# Fitting a nanobody to the strands of a PilZ domain protein

A phenylalanine sits on a β-strand of this target, a PilZ domain-containing protein from Bacillaceae, offering its flat ring among a mix of greasy and polar neighbours. Here a script made substitutions in a 120-residue nanobody aimed at that surface, always working from the best design so far. All structures and binding changes came from a computer model judging predicted interfaces, and none was measured.

Target sequence: MADERRIEPFRYSFNEPLPGFYNKKLSPNISGPLQVKDISLNGLRFSCDENPDLSMKDEVLLSFIYHKETYSAEGRIIWISSDNRTMTCGVNVFMFPESLRNEIYRLGESLNKNKNFI

Starting nanobody: QVQLQESGGGLVQAGGSLRLSCAASGSGYVFLRVGWYRQAPGKEREQVAGIFAEGITNYADSVKGRFTISRDNDTVYLQMNSLKPEDTAVYYCAAVVVDLSSGYRILKYWGQGTQVTVSS

A model of the two together, with the target as the first chain:
Amino acid sequence: MADERRIEPFRYSFNEPLPGFYNKKLSPNISGPLQVKDISLNGLRFSCDENPDLSMKDEVLLSFIYHKETYSAEGRIIWISSDNRTMTCGVNVFMFPESLRNEIYRLGESLNKNKNFI
Amino acid sequence: QVQLQESGGGLVQAGGSLRLSCAASGSGYVFLRVGWYRQAPGKEREQVAGIFAEGITNYADSVKGRFTISRDNDTVYLQMNSLKPEDTAVYYCAAVVVDLSSGYRILKYWGQGTQVTVSS
């Protein structure tokens, strides 16, 4: 049967958000801590403190920790939601490094196996 | 604690080159990003280059094409070519880390700085 990757992308939500850091690619002084909430092969969602210098369509460089290993990504913010003093950003990732893409595949395989145990 | 040791600064004529090094270490910390910053007298400290995991980098417009940041294991380098008098500043290495022993807090550490002076 057809591969489901392109129609309904897998998205893994972390029980504990992953600590990380962002830079605005074209303005590196615009930066701050973040927490990765979920991840897929096409992107990720992070939260951070409200930053008025971070906007829709900004390109960002991200780094975060998972299982004591550092991963990084480059992407563009495609939506922002603000609530009080917190921003949540959805990022379309241009290209995951191979090591991170492999981890995302592994996470997706884990979810599929768990869904099969009902 | 994190230890950052800069080296490689000095006096150089305009058009010359220097290579800065930042030896970074810290048991119990994971490094998210290492960056080079500079501060000229009377000016605010600014980021000139940064490097993330797997070699993702970015640069300030003022140094793009002239400076290259790179990493080899625990040492981060800034190769500075075609230096201009405007590049004269104290250059600082800075690291953004996760402290594994304190509930994964994100901290920023600075080196002591190394002077770069570019004469015309």

Numbering runs sequentially along each chain rather than by an antibody scheme. Target residues are labelled as such, and all others belong to the nanobody.

At the start, CDR1 lay against the target's Phe21 and Ser63. CDR2 stretched from the target's Asn23 and Leu61 to its Ser99, while CDR3 covered the target's Pro19, Pro33 and Ile65.

## 1. Glu54→Leu and Ile106→Ala

Together, Glu54→Leu and Ile106→Ala were predicted to diminish binding, and both were dropped. In CDR2, leucine still touched the target's Pro97 but could not make glutamate's hydrogen bond to target Ser99. In CDR3, alanine gave up the target's Pro19 and only grazed its Gly20 and Pro33. Either loss could have been responsible.

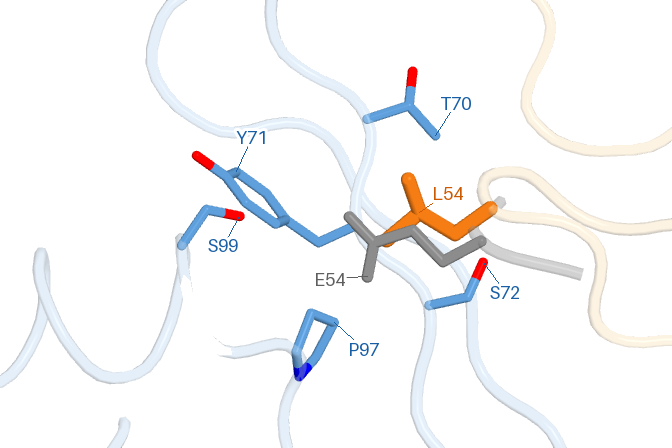
Glu54→Leu beside target Pro97 and Ser99, with the old side chain gray, the new one orange and target residues blue. Dashes in these pictures mark polar contacts in a single prediction; a bond that most other predictions lack is treated as absent in the text.

## 2. Ala53→Pro and Tyr59→Ile

Ala53→Pro with Tyr59→Ile gave a better predicted binder, and both were carried forward. Alanine had rested on the target's Thr70. Proline added contact with target Ser63 and Ser72, including a backbone hydrogen bond to the latter, which Glu54 now bonded too. Position 59, also in CDR2, went from brushing target Pro28 to no lasting contact. Proline may have settled the loop against the strands, though its effect was not isolated.

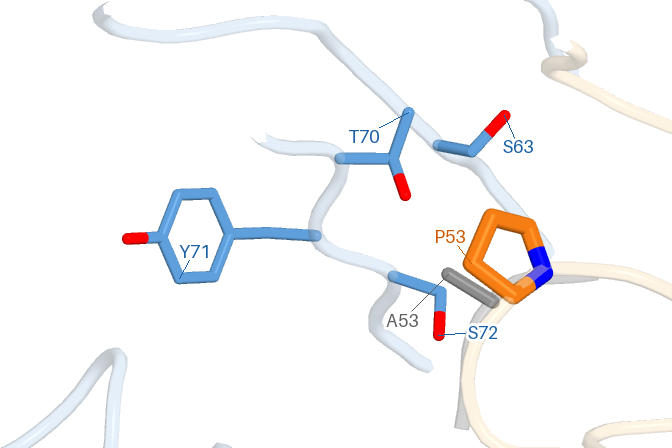
Ala53→Pro with target Ser63, Thr70 and Ser72.

## 3. Leu32→Pro

Leu32→Pro was predicted to diminish binding sharply and was discarded. This CDR1 leucine had nestled against the target's Gly20, Phe21, Ser63 and Phe64, its backbone hydrogen-bonded to that serine. With proline, no reliable bound arrangement emerged. Proline restricts the backbone and lacks an amide hydrogen, so it probably disrupted this close fit.

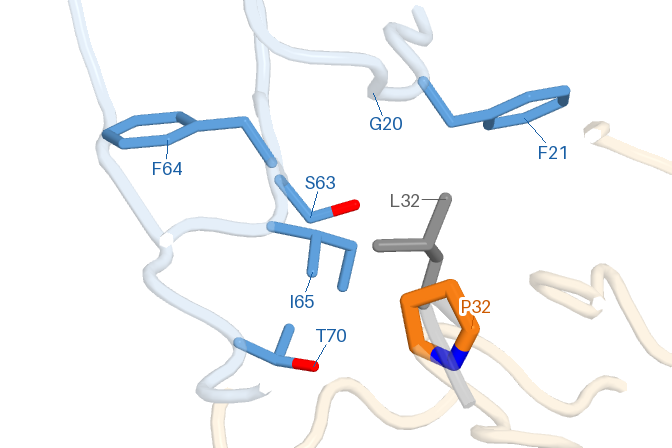
Leu32→Pro among target Gly20, Phe21, Ser63 and Phe64.

## 4. Asn58→Asp

Asn58→Asp made a better predicted binder and joined the best design so far. The CDR2 asparagine had touched the target's Pro28 and Leu61. Aspartate kept the leucine contact, met target Lys25, and formed hydrogen bonds to target Asn23 and the backbone of target Leu26. A carboxylate accepts hydrogen bonds well and may have suited this lysine-bearing loop, at least in this version of the nanobody.

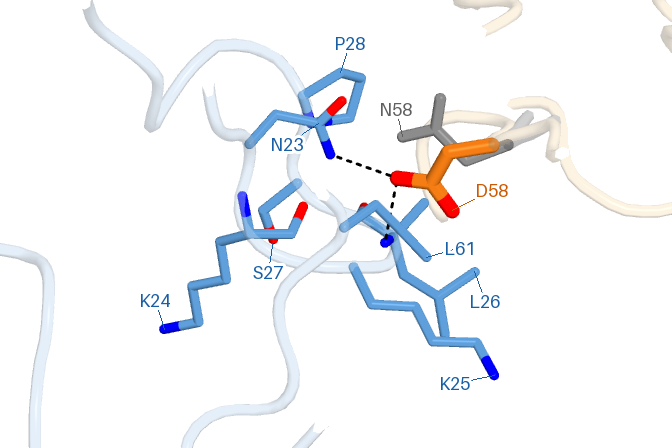
Asn58→Asp near target Asn23, Lys25, Leu26 and Leu61.

## 5. Val96→Ile

Predicted binding was essentially unchanged by Val96→Ile, so valine stayed. Both side chains leaned from CDR3 onto the target's Phe21, and the extra carbon found no new partner.

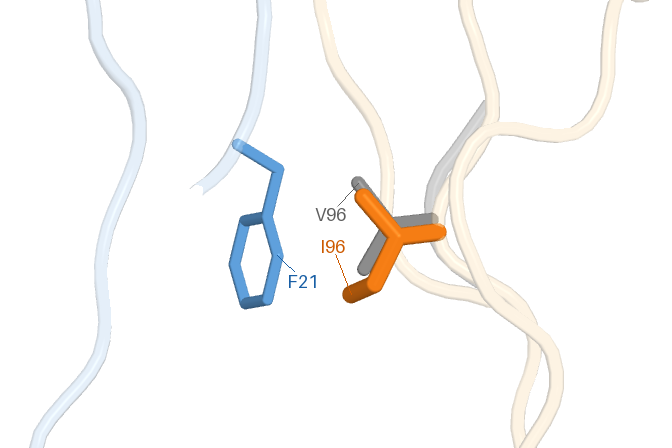
Val96→Ile against target Phe21.

## 6. Arg33→Phe

Arg33→Phe was predicted to boost binding and was kept. The CDR1 arginine had lain on the target's Phe21 and hydrogen-bonded to its Asn23, while phenylalanine packed against both. Framework Gln47 now bonded to that asparagine, and Phe52 extended onto target Phe21 and Tyr22. Replacing a flexible, charged side chain with a ring probably made a snugger aromatic cluster, outweighing small contact losses at Val30 and Ile106.

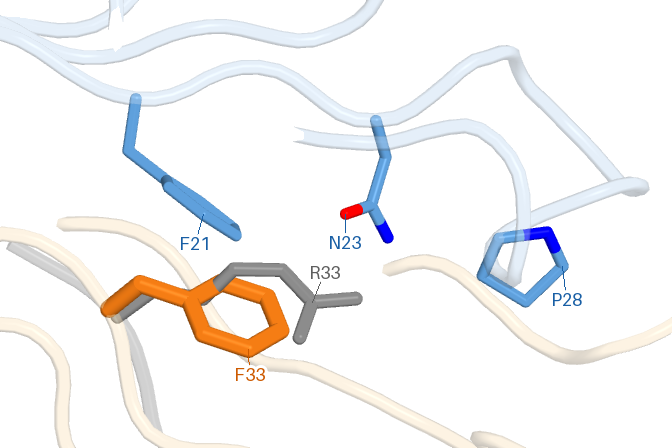
Arg33→Phe beside target Phe21 and Asn23.

## 7. Asp58→Ala

Asp58→Ala left predicted binding about level and was not adopted. Alanine touched only the target's Pro28, giving up aspartate's hydrogen bonds and its contacts with target Lys25 and Leu61. The contacts do not explain why this cost so little.

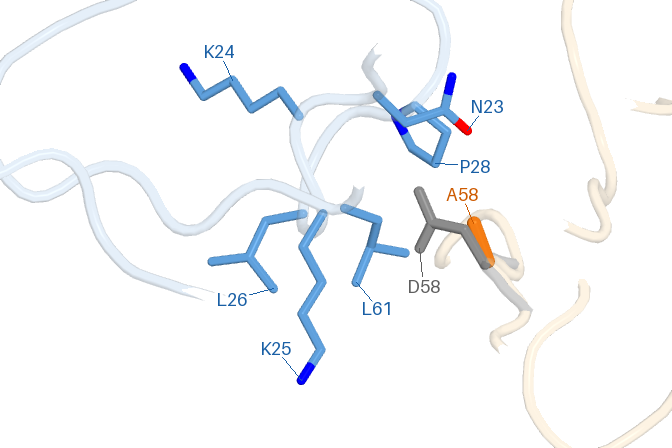
Asp58→Ala with target Asn23, Lys25, Leu26 and Pro28.

## 8. Ile106→Phe

Ile106→Phe produced a poorer predicted binder, so isoleucine remained. The ring kept contact with the target's Pro33 but traded target Pro19 for target Phe21. A large, rigid side chain may have fitted awkwardly here, although the contacts showed no clear cause.

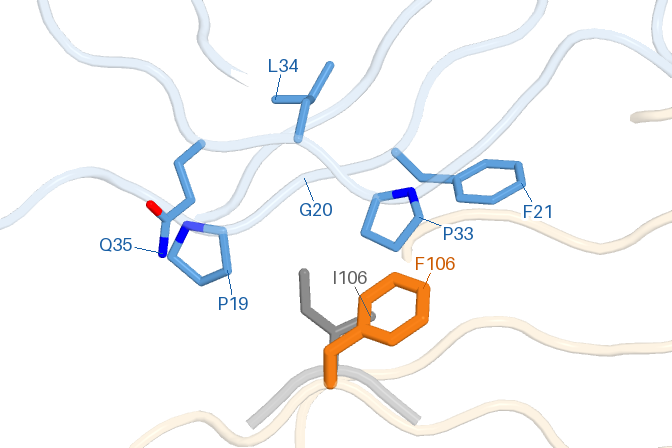
Ile106→Phe near target Pro19, Phe21 and Pro33.

## 9. Leu32→Phe and Asp58→Ser

Combining Leu32→Phe with Asp58→Ser was predicted to diminish binding, and neither was retained. Phe32 preserved leucine's contacts and also reached the target's Pro19, Ile65 and Thr70. Ser58 held only the hydrogen bond to target Asn23. Since alanine had been tolerated at 58, crowding by the new ring is a plausible cause, but the pair cannot be separated.

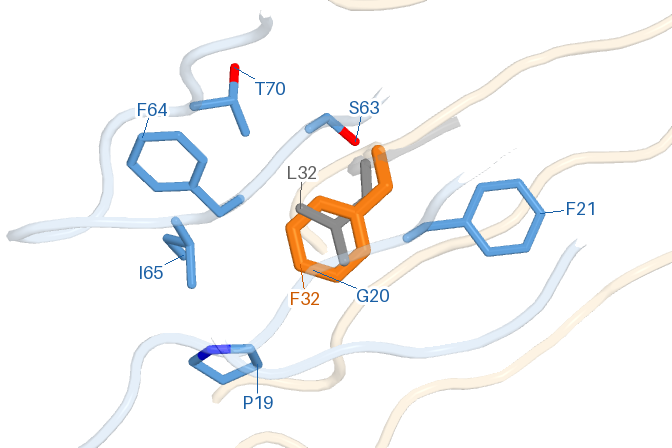
Leu32→Phe among target Pro19, Phe21, Ser63, Ile65 and Thr70.

## 10. Ile106→Leu

With Ile106→Leu, predicted binding hardly moved, and the design stayed as it was. Leucine kept the target's Pro33 and touched its Gly20 in place of its Pro19. The similarly sized side chain apparently served just as well.

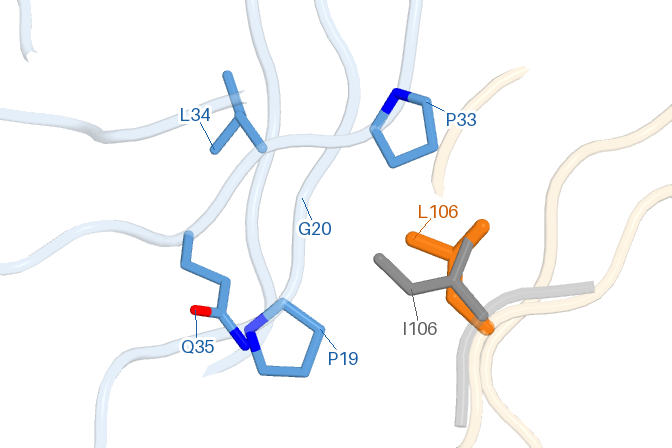
Ile106→Leu beside target Pro19, Gly20 and Pro33.

## 11. Phe33→Asn and Glu54→Asp

The design carrying Phe33→Asn and Glu54→Asp was a much poorer predicted binder and was set aside. Asn33 scarcely reached the target's Phe21 and Asn23, and Phe52 slipped off target Phe21 and Tyr22. Asp54, a carbon shorter than glutamate, still touched target Pro97 but lost the hydrogen bonds to target Ser72 and Ser99. Both the aromatic cluster and the polar links suffered, so neither substitution can take the blame alone.

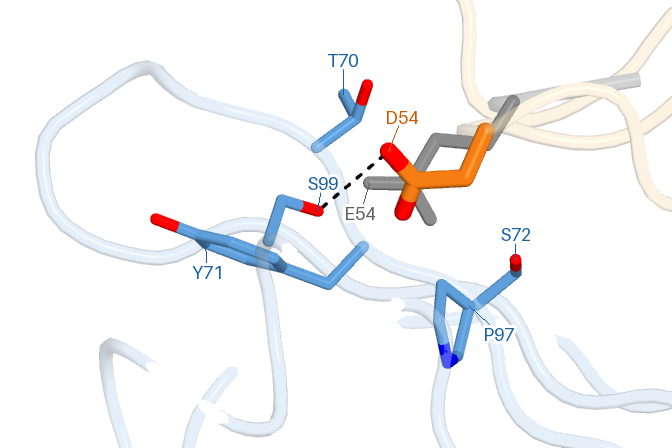
Glu54→Asp near target Ser72, Pro97 and Ser99.

## 12. Val98→Tyr

Val98→Tyr made no appreciable difference to predicted binding and was passed over. The CDR3 tyrosine kept valine's contact with the target's Ile65 and added target Pro19. However, Tyr104 left that isoleucine and Leu32 left target Phe21, so gains and losses may have cancelled.

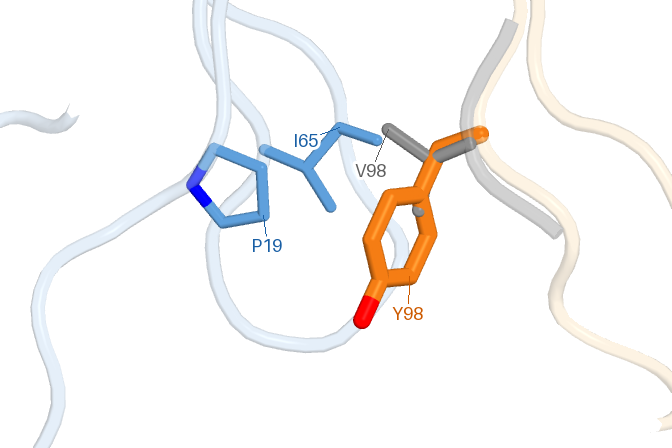
Val98→Tyr against target Pro19 and Ile65.

## 13. Phe52→Pro

A steep fall in predicted binding followed Phe52→Pro, and phenylalanine stayed. This CDR2 residue had bridged two target strands, one carrying Phe21, Tyr22 and Asn23, the other Leu61, Leu62 and Ser63. Proline merely skimmed target Ser72, and Gln47 lost hydrogen bonds to target Asn23 and Pro28. Removing the ring probably hollowed out the interface, and proline may also have distorted the loop.

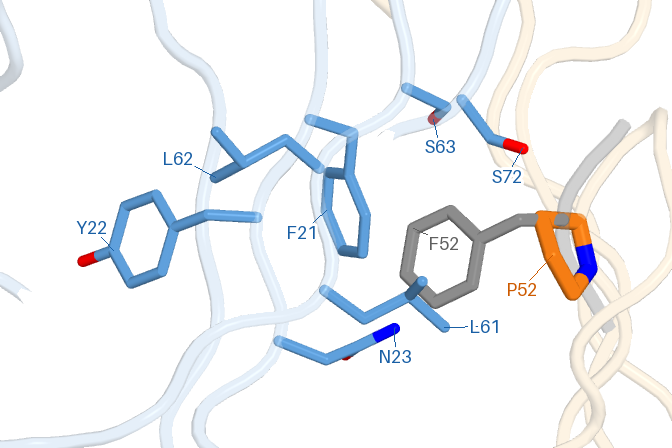
Phe52→Pro with target Phe21, Asn23, Leu61, Ser63 and Ser72.

## 14. Leu32→Ile

Leu32→Ile yielded a comparable predicted binder, and leucine was retained. Isoleucine packed less widely but held the target's Gly20 and Phe21 and the backbone hydrogen bond to its Ser63. That bond and a mid-sized hydrophobic side chain seemed to be enough.

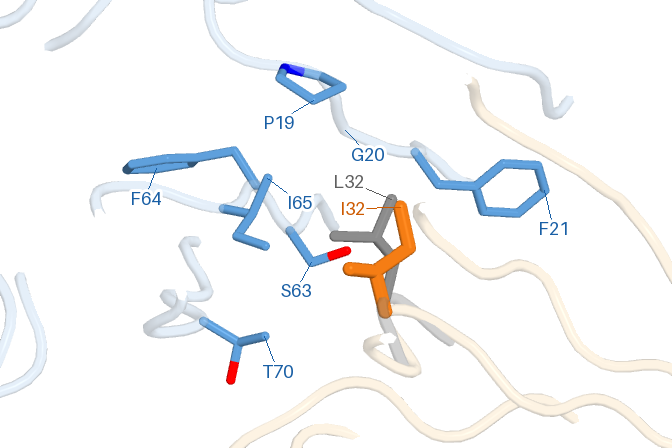
Leu32→Ile beside target Gly20, Phe21 and Ser63.

## 15. Ile56→Tyr and Ile106→Ser

Ile56→Tyr with Ile106→Ser left predicted binding much the same, and neither went forward. In CDR2, tyrosine kept the target's Leu61 and Ser72 but lost its Ala73. Ser106 had no persistent contact in place of isoleucine's hold on target Pro19 and Pro33. Unless tyrosine compensated, packing at 106 mattered little, which would point to Glu54→Leu as the problem in step 1.

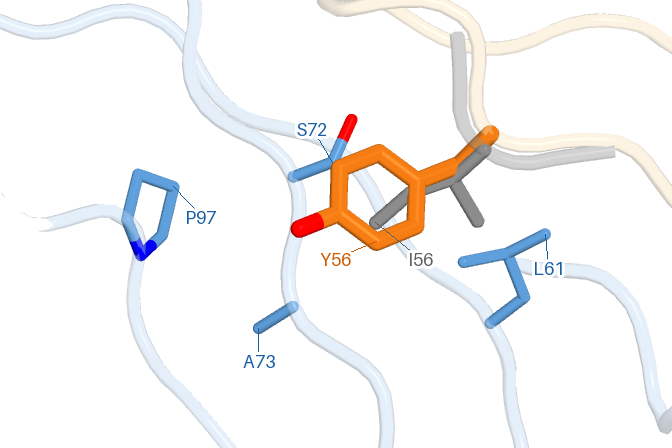
Ile56→Tyr near target Leu61, Ser72 and Ala73.

## 16. Asp58→Gly

Asp58→Gly was roughly neutral for predicted binding and was not kept. Glycine lost aspartate's hydrogen bonds and only brushed the target's Leu61. As with alanine, the rest of the interface seemed to manage without them.

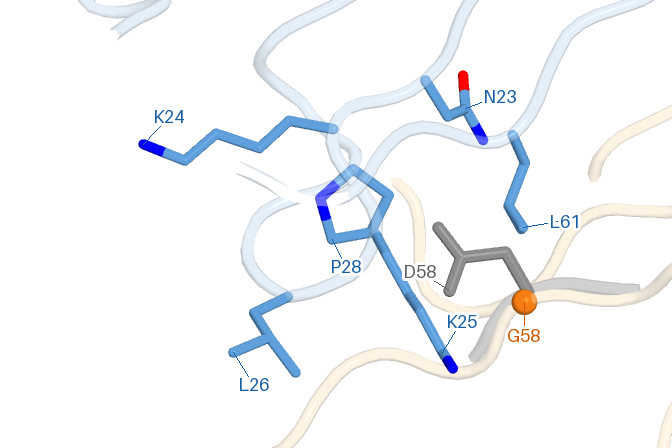
Asp58→Gly with target Asn23, Lys25, Leu26 and Leu61.

## 17. Asp58→Asn

Restoring the original residue through Asp58→Asn neither boosted nor diminished predicted binding noticeably, so aspartate stayed. Asparagine still touched the target's Lys25 and Leu61, but bonded to the backbone of target Lys24 instead of target Asn23 and Leu26. The advantage from step 4 was no longer evident, perhaps because Phe33 had since changed the surroundings.

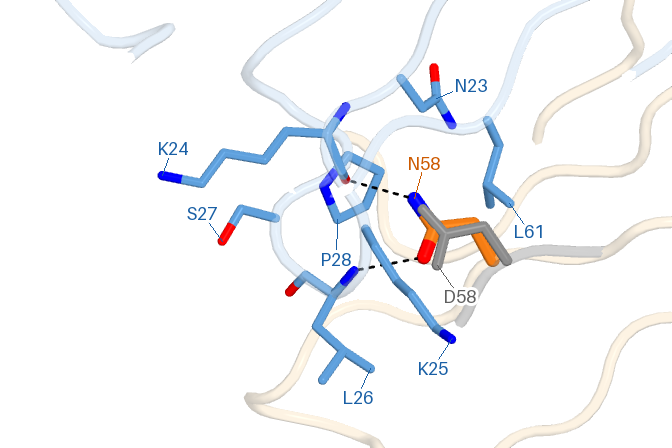
Asp58→Asn near target Asn23, Lys24, Lys25 and Leu26.

## What this target wants

The best design overall came from step 6 and carried Arg33→Phe, Ala53→Pro, Asn58→Asp and Tyr59→Ile. It was a far better predicted binder than the start, with a confidently modelled interface.

Final nanobody: QVQLQESGGGLVQAGGSLRLSCAASGSGYVFLFVGWYRQAPGKEREQVAGIFPEGITDIADSVKGRFTISRDNDTVYLQMNSLKPEDTAVYYCAAVVVDLSSGYRILKYWGQGTQVTVSS

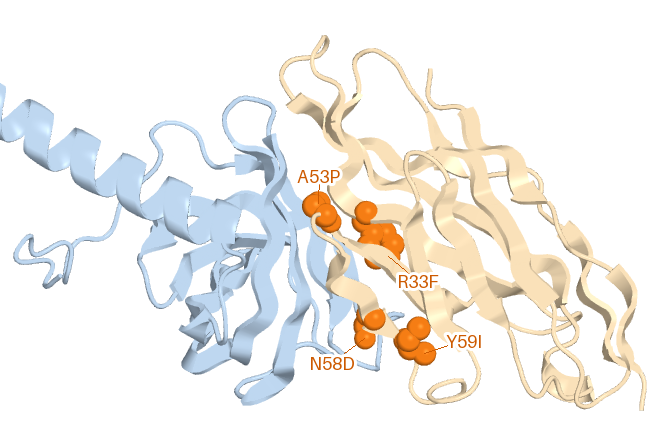
The whole final complex, with the target pale blue, the nanobody pale orange and side chains that differ from the start as orange spheres.

The predictions favor a hydrophobic centre around the target's Phe21: phenylalanine at 33, another at 52 spanning the strands, and leucine or isoleucine at 32, with its backbone bonded to target Ser63. Beside this centre, they favor proline at 53 and a glutamate at 54 long enough to reach target Ser72 and Ser99, although both were tested only through paired substitutions.

The other tested positions appear more forgiving. Aspartate at 58 helped when introduced, but alanine, glycine and asparagine later did about as well. Positions 96 and 98 accepted larger side chains without predicted gain, as did 56 in a pair.

The predictions argue against proline at 32 or 52 and phenylalanine at 106. Less firmly, they discourage a ring at 32, a small polar residue at 33, and losing glutamate's hydrogen bonds at 54. Throughout, they favor fit at the centre over simply touching more of the target.